Antibody Fv mutations against a bacterial DUF4359 domain-containing protein

The surface that this antibody covers is mostly one face of a helix, together with a neighbouring loop, on a bacterial DUF4359 domain-containing protein. Acidic and basic side chains line the helix, with nonpolar ones set between them. Nothing here comes from a binding experiment: every structure and outcome is computed.

Target sequence: MLAIALGGLVLAATAAEASSPDAWAKHEKEVISSCLKTSGLRNAQPVGKIVNFADDVGYDALLVRGNYPQAQMNNQVGQSLCLFNRKTRKAYTSEANQLKQPSTQSSQR

Starting Fv sequence: VH: QVQLVQSGAEVKKPGASVKVSCKASGYNFIIYLMNWVRQAPGQGLEWMGWIFTYSGRTNYAQKVQGRVTMTADTSTSTAYMDLRSLRSDDTAVYYCARIDLSDGSDDDDDDDVWGQGTTVTVSS VL: DIVMTQTPLSLSVTPGQPASISCKSSQSLVDGSGNTELYWYLQKPGQPPQLLIYEASNRASGVPDRFSGSGSGTDFTLKISRVEAEDVGIYYCMQTLQTPYTFGQGTKVEIK

Modelled complex:
Amino acid sequence: MLAIALGGLVLAATAAEASSPDAWAKHEKEVISSCLKTSGLRNAQPVGKIVNFADDVGYDALLVRGNYPQAQMNNQVGQSLCLFNRKTRKAYTSEANQLKQPSTQSSQR
Amino acid sequence: QVQLVQSGAEVKKPGASVKVSCKASGYNFIIYLMNWVRQAPGQGLEWMGWIFTYSGRTNYAQKVQGRVTMTADTSTSTAYMDLRSLRSDDTAVYYCARIDLSDGSDDDDDDDVWGQGTTVTVSS
Amino acid sequence: DIVMTQTPLSLSVTPGQPASISCKSSQSLVDGSGNTELYWYLQKPGQPPQLLIYEASNRASGVPDRFSGSGSGTDFTLKISRVEAEDVGIYYCMQTLQTPYTFGQGTKVEIK
């Protein structure tokens, strides 16, 4: 009971103090850039929005899609899940082809 | 080739609006901020704001806050700057610029790209 | 707002001689990651600005090695070891530490 309230207040105060519009844009750009680079995919693009975990987890998550660079893959499309550590500012990726997009098709081309 | 190509010169009366376009090619449009910078005749450079094309988030200089709207169309890789309630001191060359905010990462960098400029003349 | 002050505002140089331009900021330009958010631009007559130096001391792609940037904190210098005719124009420093991003007043470099 008490720990949840204290944790929530600390988290909210920290986020509010760090979140100038410029700081958020620089952070988002860093997450995207790090994730695209770490994925190793050609023509890599972010898929959807960055997912921000709470500070006690300390990661941002982003799906990345692109083409496998190895010749034997014949430019097949791949998808990676990127985790960006907010403290160390390092990105980690793993193949995530089994993760599904939202099931609706109505908004697609 | 990486480039930004802007719309042509405009002549406007005070109180009108102008919308300048900036078409990007040769790079990943959605992962960079697009800045707008203007330069009045014989004057220095003045930053007007940016749009982060990934999120649509914007940040405007206080001097133009309330009169400017920056937008982006990711399907055409085109950024727009709409300036309303024009005054004679809005006469300037308007540039769009991809200014890479490298944060010490070893990016294979991404040098600046500037549009050719769009002259907007506001006269009575 | 961070004020950027350039000196001199005008500089007349004999070809082949060095030139030095100072830029001072009203506060430190070092960000939380230790990067210095200071850029140098050259605007040649009739052209848009072109990047010369990023993060205080790094030359942009294609910029000749006669250009060098130095400094940290609030005091920055752009040096041209041997000025050539193609270096004529107006030089600007710019900070991107915080919005609004701000430029120095410019330094016009001319050949004698």

HC and LC mark residues of the antibody's heavy and light chains, and residues without either prefix belong to the target. Numbering runs sequentially along each chain and follows no antibody scheme.

In the starting model, CDR-H2 lies along the helix. HC Trp50 covers Pro21, Asp22 and Ala25, HC Phe52 rests on Ala25, Glu28 and Lys29, and HC Arg57 pairs with Glu28. HC Tyr54 reaches the loop and hydrogen-bonds to the backbone of Gly48 and Ile50. CDR-H1 meets Lys29, Ile32, Leu36, Gln45 and Pro46, CDR-H3 meets Lys26 and Lys29, and CDR-L3 approaches Asp22 and Lys26. Each trial makes a mutation in the best design so far, called the incumbent, and is compared with it.

Trial 1. The interaction made by the HC Ile30Val variant is predicted to keep roughly the strength of the incumbent. In CDR-H1, the isoleucine lies against Gln45 and Pro46 of the target loop. Valine, shorter by one carbon, stays on Pro46 but no longer reaches Gln45, while HC Tyr54 picks up a contact with Lys49. Either branched side chain seems adequate to cover the proline ring. The starting design remains the incumbent.

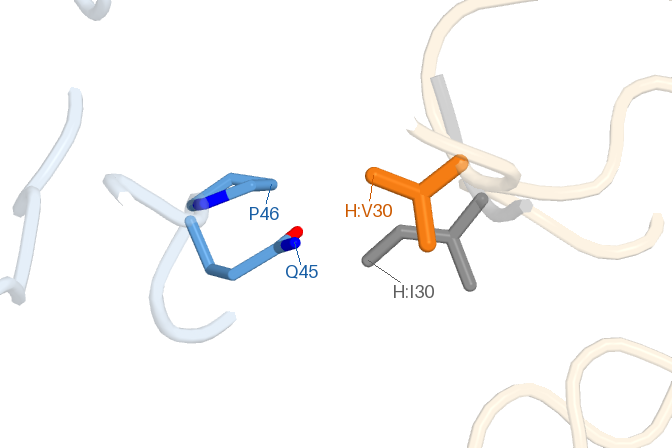
HC Ile30Val beside Gln45 and Pro46, with the old side chain in gray, the new one in orange and the target's residues in blue. Dashes in these pictures mark polar contacts in a single prediction; the text goes by what most predictions agree on, which may be fewer bonds.

Trial 2. Here is what HC Phe52Arg does to this binder: it lowers predicted affinity. The phenylalanine, in CDR-H2, lies across Ala25, Glu28 and Lys29, where a flat ring can cover the alanine methyl and the carbon stems of its charged neighbours. The arginine variant cannot be placed reliably on the target, so its contacts are unknown. A flexible cation probably makes a poor cover for this patch, and the nearby Lys29 may offset any attraction to Glu28. HC Phe52 stays.

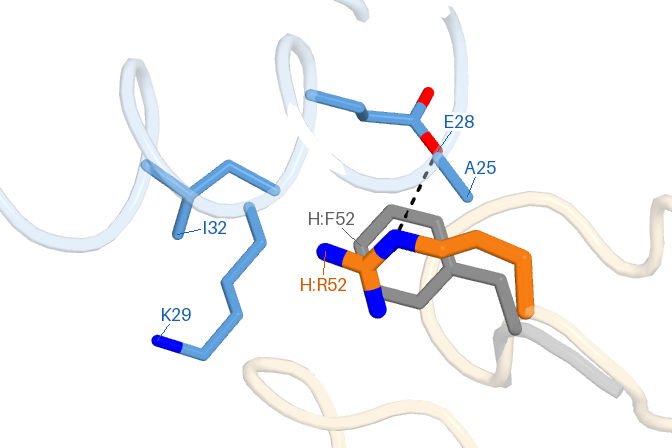
HC Phe52Arg, shown with Ala25, Glu28, Lys29 and Ile32.

Trial 3. With LC Thr99Ala, the binder is expected to hold the target more firmly. This CDR-L3 position sits against Asp22 both before and after the mutation, so the contacts do not explain the gain. One possibility is that threonine's branched side chain is slightly awkward beside an aspartate that HC Trp50 and LC Tyr101 also engage. The alanine variant becomes the incumbent.

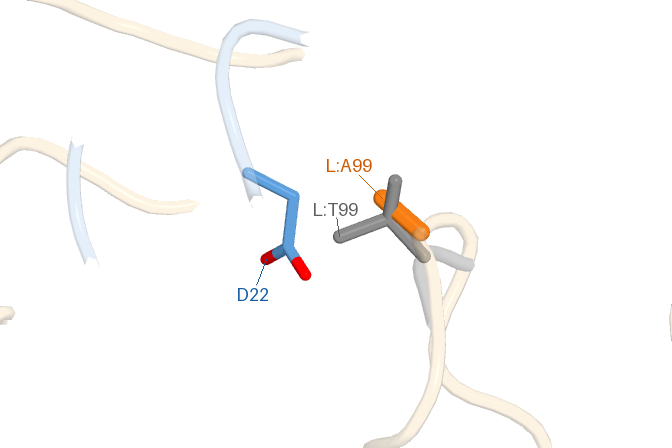
LC Thr99Ala next to Asp22.

Trial 4. Benchmarked against the incumbent, the HC Leu101Asp variant ranks about equally for predicted binding. The CDR-H3 leucine leans on Lys26, whereas the aspartate lies against Lys29 and forms a salt bridge with it. However, HC Asp100 loses its own bridge to that lysine, and HC Ile31 loses touch with Leu36. The new acid appears to take over its neighbour's job, leaving no net benefit. HC Leu101 is retained.

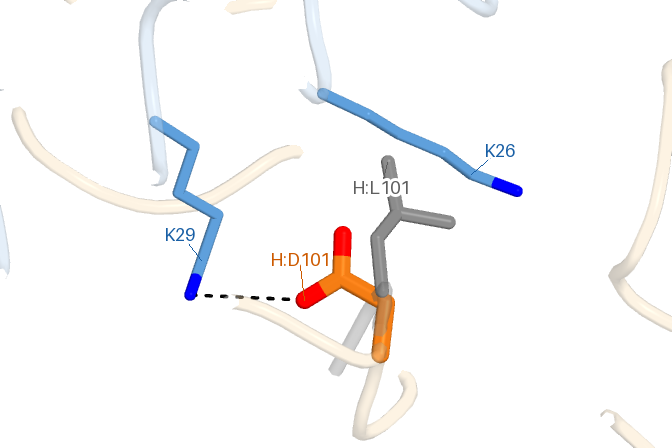
HC Leu101Asp with Lys26 and Lys29.

Trial 5. The interaction made by the HC Ser102Phe variant gains strength over the incumbent in the prediction. The serine, also in CDR-H3, has no consistent contact with the target, but the phenylalanine settles onto Asp22, Ala25 and Lys26, which span about one helical turn. The surroundings adjust as well: HC Phe52 reaches Ile32, HC Tyr54 reaches Ile50, and HC Ser55 hydrogen-bonds to Glu28. In exchange, HC Tyr32 leaves Lys29, HC Leu101 leaves Lys26, and the backbone of LC Thr96 loses its hydrogen bond to Lys26. Burying more helix surface under a ring plausibly outweighs those losses. HC Phe102 joins LC Ala99 in the incumbent.

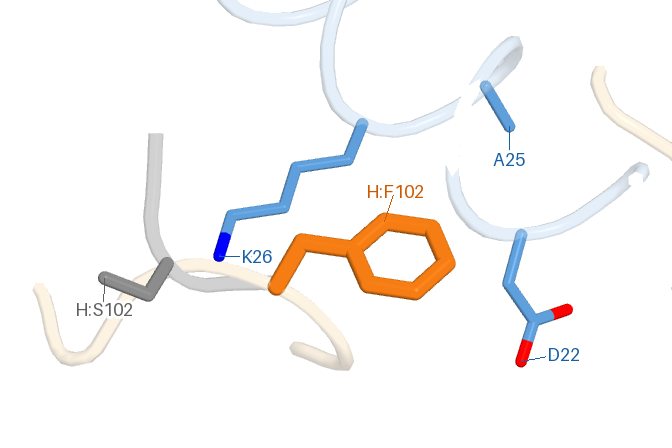
HC Ser102Phe against Asp22, Ala25 and Lys26.

Trial 6. The computed effect of HC Arg57Tyr on this binder is to lower affinity. In the incumbent, this CDR-H2 arginine both rests against Trp24 and forms a salt bridge with Glu28. Tyrosine preserves the contact with Trp24 but has no charge to offer the glutamate. Contact with the tryptophan alone seems insufficient at this position, and HC Arg57 stays.

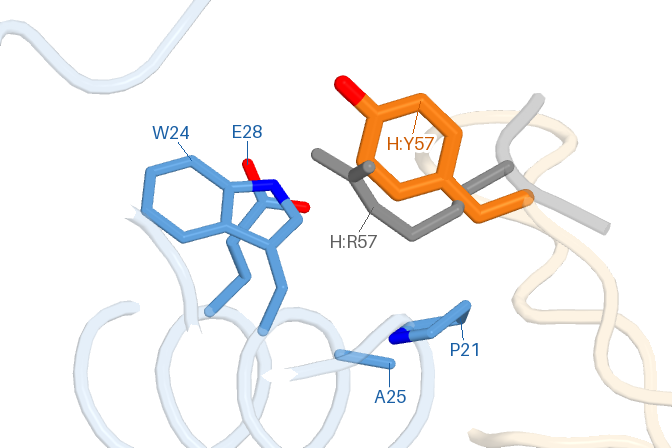
HC Arg57Tyr near Pro21, Trp24, Ala25 and Glu28.

Trial 7. With LC Ala99Ser, the modelled binder holds the target about as firmly as before. In the current complex the alanine only grazes Asp22, and serine does the same, its hydroxyl finding no hydrogen bond to the target. Elsewhere, HC Tyr54 adds a contact with Lys49. Since serine is tolerated, threonine's earlier disadvantage more likely reflects its bulk or branching than its hydroxyl. The incumbent keeps LC Ala99.

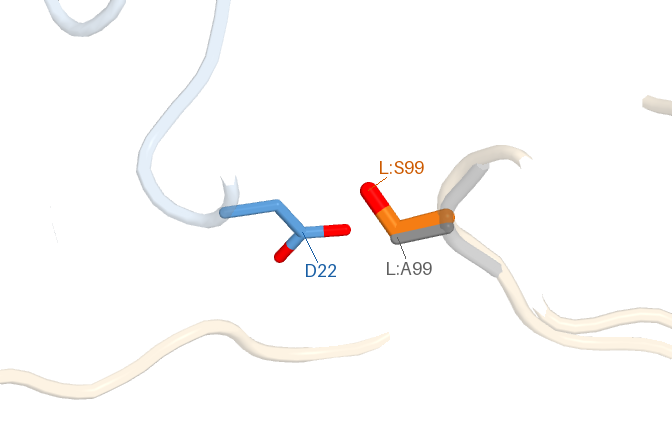
LC Ala99Ser beside Asp22.

Trial 8. Set against the incumbent, the HC Phe102Asp variant ranks far lower for predicted binding. Where the ring covers Asp22, Ala25 and Lys26, the aspartate merely brushes Lys26 and forms no salt bridge with it. HC Phe52 loses Ile32 and HC Ser55 loses its hydrogen bond to Glu28, although HC Tyr32 returns to Lys29 and LC Tyr101 now rests against Asp22. The likely costs are an uncovered patch of helix and a negative charge brought near Asp22. Together with the serine comparison, this suggests that the site rewards a large nonpolar surface. HC Phe102 stays.

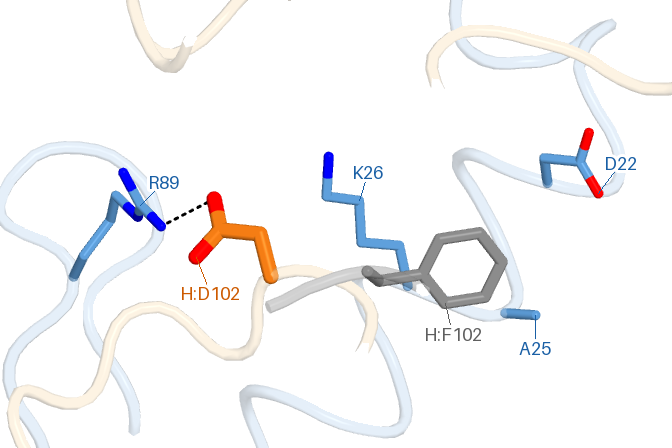
HC Phe102Asp, shown with Asp22, Ala25, Lys26 and Arg89.

Trial 9. The interaction made by the HC Asn59Lys variant is predicted to lose much of its strength against the incumbent. The CDR-H2 asparagine touches Pro21 and hydrogen-bonds to Asp22 near the start of the helix. Lysine could in principle pair with that aspartate, but the model finds no dependable arrangement for the complex. A short, neutral amide may fit this spot in a way that a long, charged chain cannot. HC Asn59 is retained.

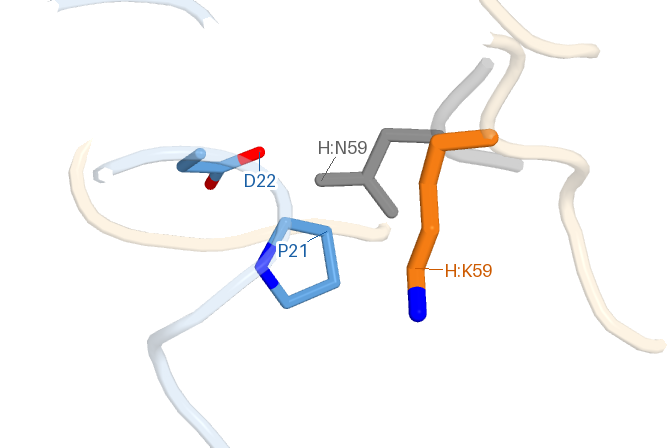
HC Asn59Lys with Pro21 and Asp22.

Trial 10. LC Tyr101Arg sharply lowers this binder's predicted affinity. The CDR-L3 tyrosine hydrogen-bonds to Asp22, and the arginine replaces that bond with a salt bridge. At the same time, HC Phe102 comes away from Asp22, HC Phe52 from Ile32 and HC Ile31 from Leu36. These losses run along the helix, suggesting that the arginine is accommodated at the expense of the wider fit. A new ion pair does not necessarily repay such a disturbance. LC Tyr101 stays.

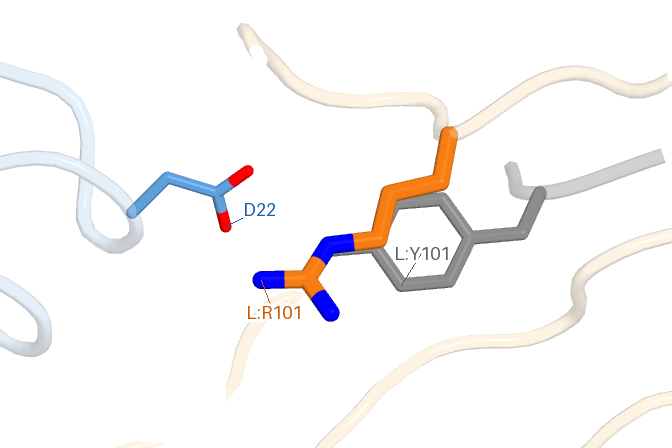
LC Tyr101Arg next to Asp22.

Trial 11. With HC Trp50Leu, the binder is expected to hold the target much less firmly. The CDR-H2 tryptophan does two jobs, covering Pro21, Asp22 and Ala25 with its rings and donating a hydrogen bond to Asp22. Leucine is smaller and has no side-chain donor, and the variant yields no trustworthy bound structure. Hydrophobicity alone appears inadequate, though this trial cannot separate the loss of area from the loss of the bond. HC Trp50 is kept.

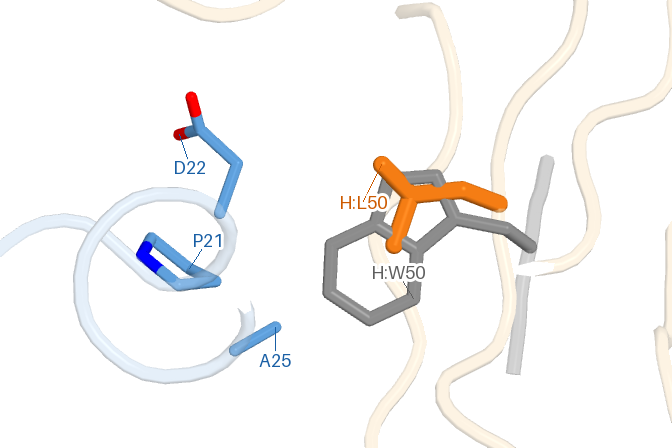
HC Trp50Leu near Pro21, Asp22 and Ala25.

Trial 12. Compared with the incumbent, the LC Tyr101His variant ranks about level for computed binding. The shorter histidine makes only glancing contact with Asp22 and gives up the tyrosine's hydrogen bond, with no other contacts changing. That bond therefore looks dispensable. Since histidine is tolerated and arginine is not, a largely neutral ring that leaves its neighbours undisturbed may be what matters here. The incumbent keeps LC Tyr101.

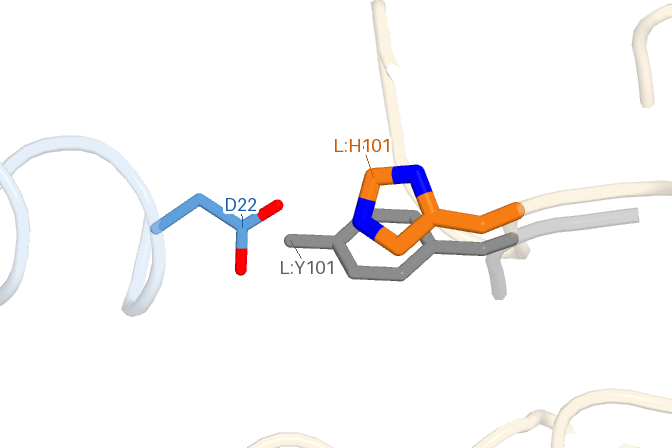
LC Tyr101His beside Asp22.

Trial 13. The interaction made by the HC Arg57Lys variant loses strength against the incumbent in the model. Lysine maintains the salt bridge with Glu28 but loses the contact with Trp24. HC Ser55 also loses its hydrogen bond to Glu28, while LC Tyr101 comes to rest against Asp22. Tyrosine at this position keeps only the tryptophan contact and lysine only the ion pair, and both fall short. The inference is that arginine, with its long stem and flat charged head, is favored because it supplies both. HC Arg57 stays.

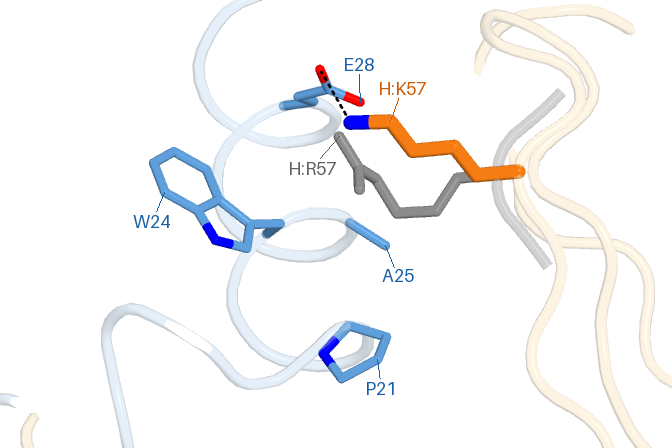
HC Arg57Lys, shown with Pro21, Trp24, Ala25 and Glu28.

Trial 14. Here is what HC Asp100Asn does to the binder: it leaves predicted affinity about unchanged. In CDR-H3, the aspartate's salt bridge with Lys29 becomes a hydrogen bond from the similarly shaped amide. The backbone of HC Leu101 also bonds to Lys29, and HC Phe52 loses contact with Ile32. This lysine seems to be served about as well by neutral acceptors as by a formal charge. HC Asp100 is retained.

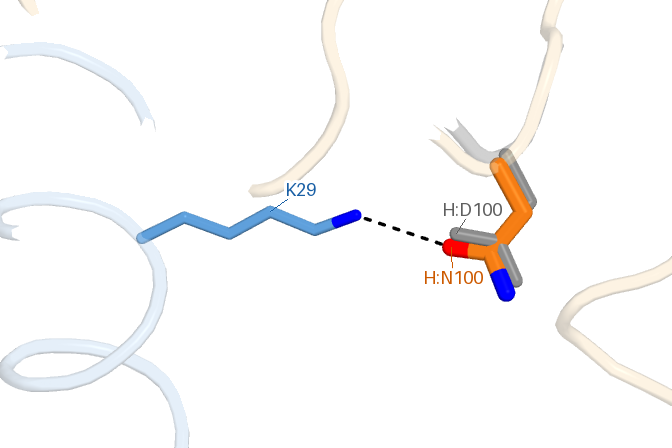
HC Asp100Asn next to Lys29.

Trial 15. With HC Gly104Val, the binder is predicted to hold the target more firmly. The CDR-H3 glycine has no side chain and no lasting contact with the target, whereas valine nestles against Lys26, Lys29 and Glu30. The backbone of HC Leu101 gains a hydrogen bond to Lys29, and HC Phe52 loses Ile32. Both of those shifts also accompany HC Asp100Asn without benefit, which points to the valine itself as the source of the gain. It probably covers the carbon stems of the charged side chains, and it may also stiffen the loop. This variant becomes the incumbent.

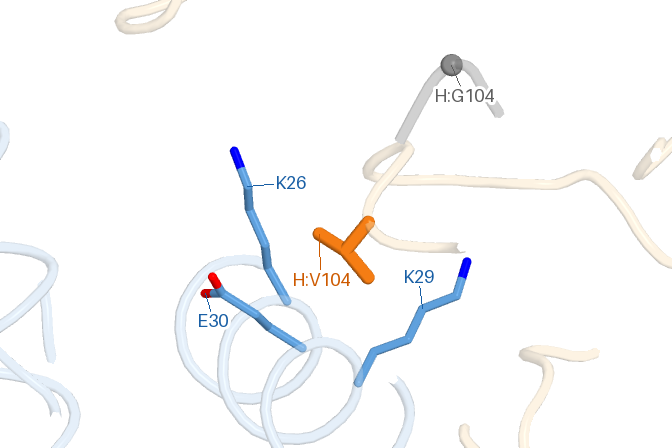
HC Gly104Val with Lys26, Lys29 and Glu30, the old binder being laid onto the new pose.

The best design overall carries LC Thr99Ala, HC Ser102Phe and HC Gly104Val. It ranks far above the starting design for predicted binding, and its interface is modelled with confidence.

Final Fv sequence: VH: QVQLVQSGAEVKKPGASVKVSCKASGYNFIIYLMNWVRQAPGQGLEWMGWIFTYSGRTNYAQKVQGRVTMTADTSTSTAYMDLRSLRSDDTAVYYCARIDLFDVSDDDDDDDVWGQGTTVTVSS VL: DIVMTQTPLSLSVTPGQPASISCKSSQSLVDGSGNTELYWYLQKPGQPPQLLIYEASNRASGVPDRFSGSGSGTDFTLKISRVEAEDVGIYYCMQTLQAPYTFGQGTKVEIK

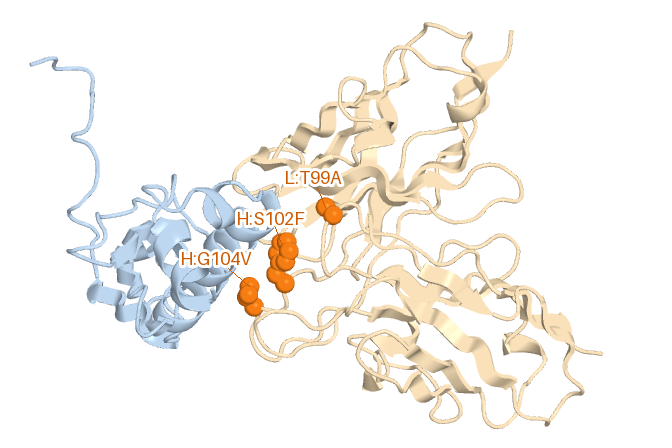
The whole final complex, with the target in pale blue, the binder in pale orange and the side chains that differ from the start as orange spheres.

For this target, the predictions favor covering the helix from Pro21 to Glu30 with rings and nonpolar side chains, despite its many charges. The heavy chain carries most of the interface. It needs tryptophan at HC 50 over Pro21 and Asp22, phenylalanines at HC 52 and HC 102 around Ala25, and a compact nonpolar residue such as valine at HC 104. Among the polar positions, the model prefers arginine at HC 57, serving both Trp24 and Glu28, and asparagine at HC 59 beside Asp22. The final model also has HC Tyr54 bonded to the loop backbone and HC Asp106 paired with Lys37, but no trial tests their contributions.

There is more latitude at the other positions tried: isoleucine or valine at HC 30, aspartate or asparagine at HC 100, leucine or aspartate at HC 101, a small unbranched residue at LC 99, and tyrosine or histidine at LC 101. The predictions argue against shrinking HC Trp50, and above all against trading a well-fitted ring or amide for a charge simply because an opposite charge lies nearby, as at HC 52, HC 59, HC 102 and LC 101.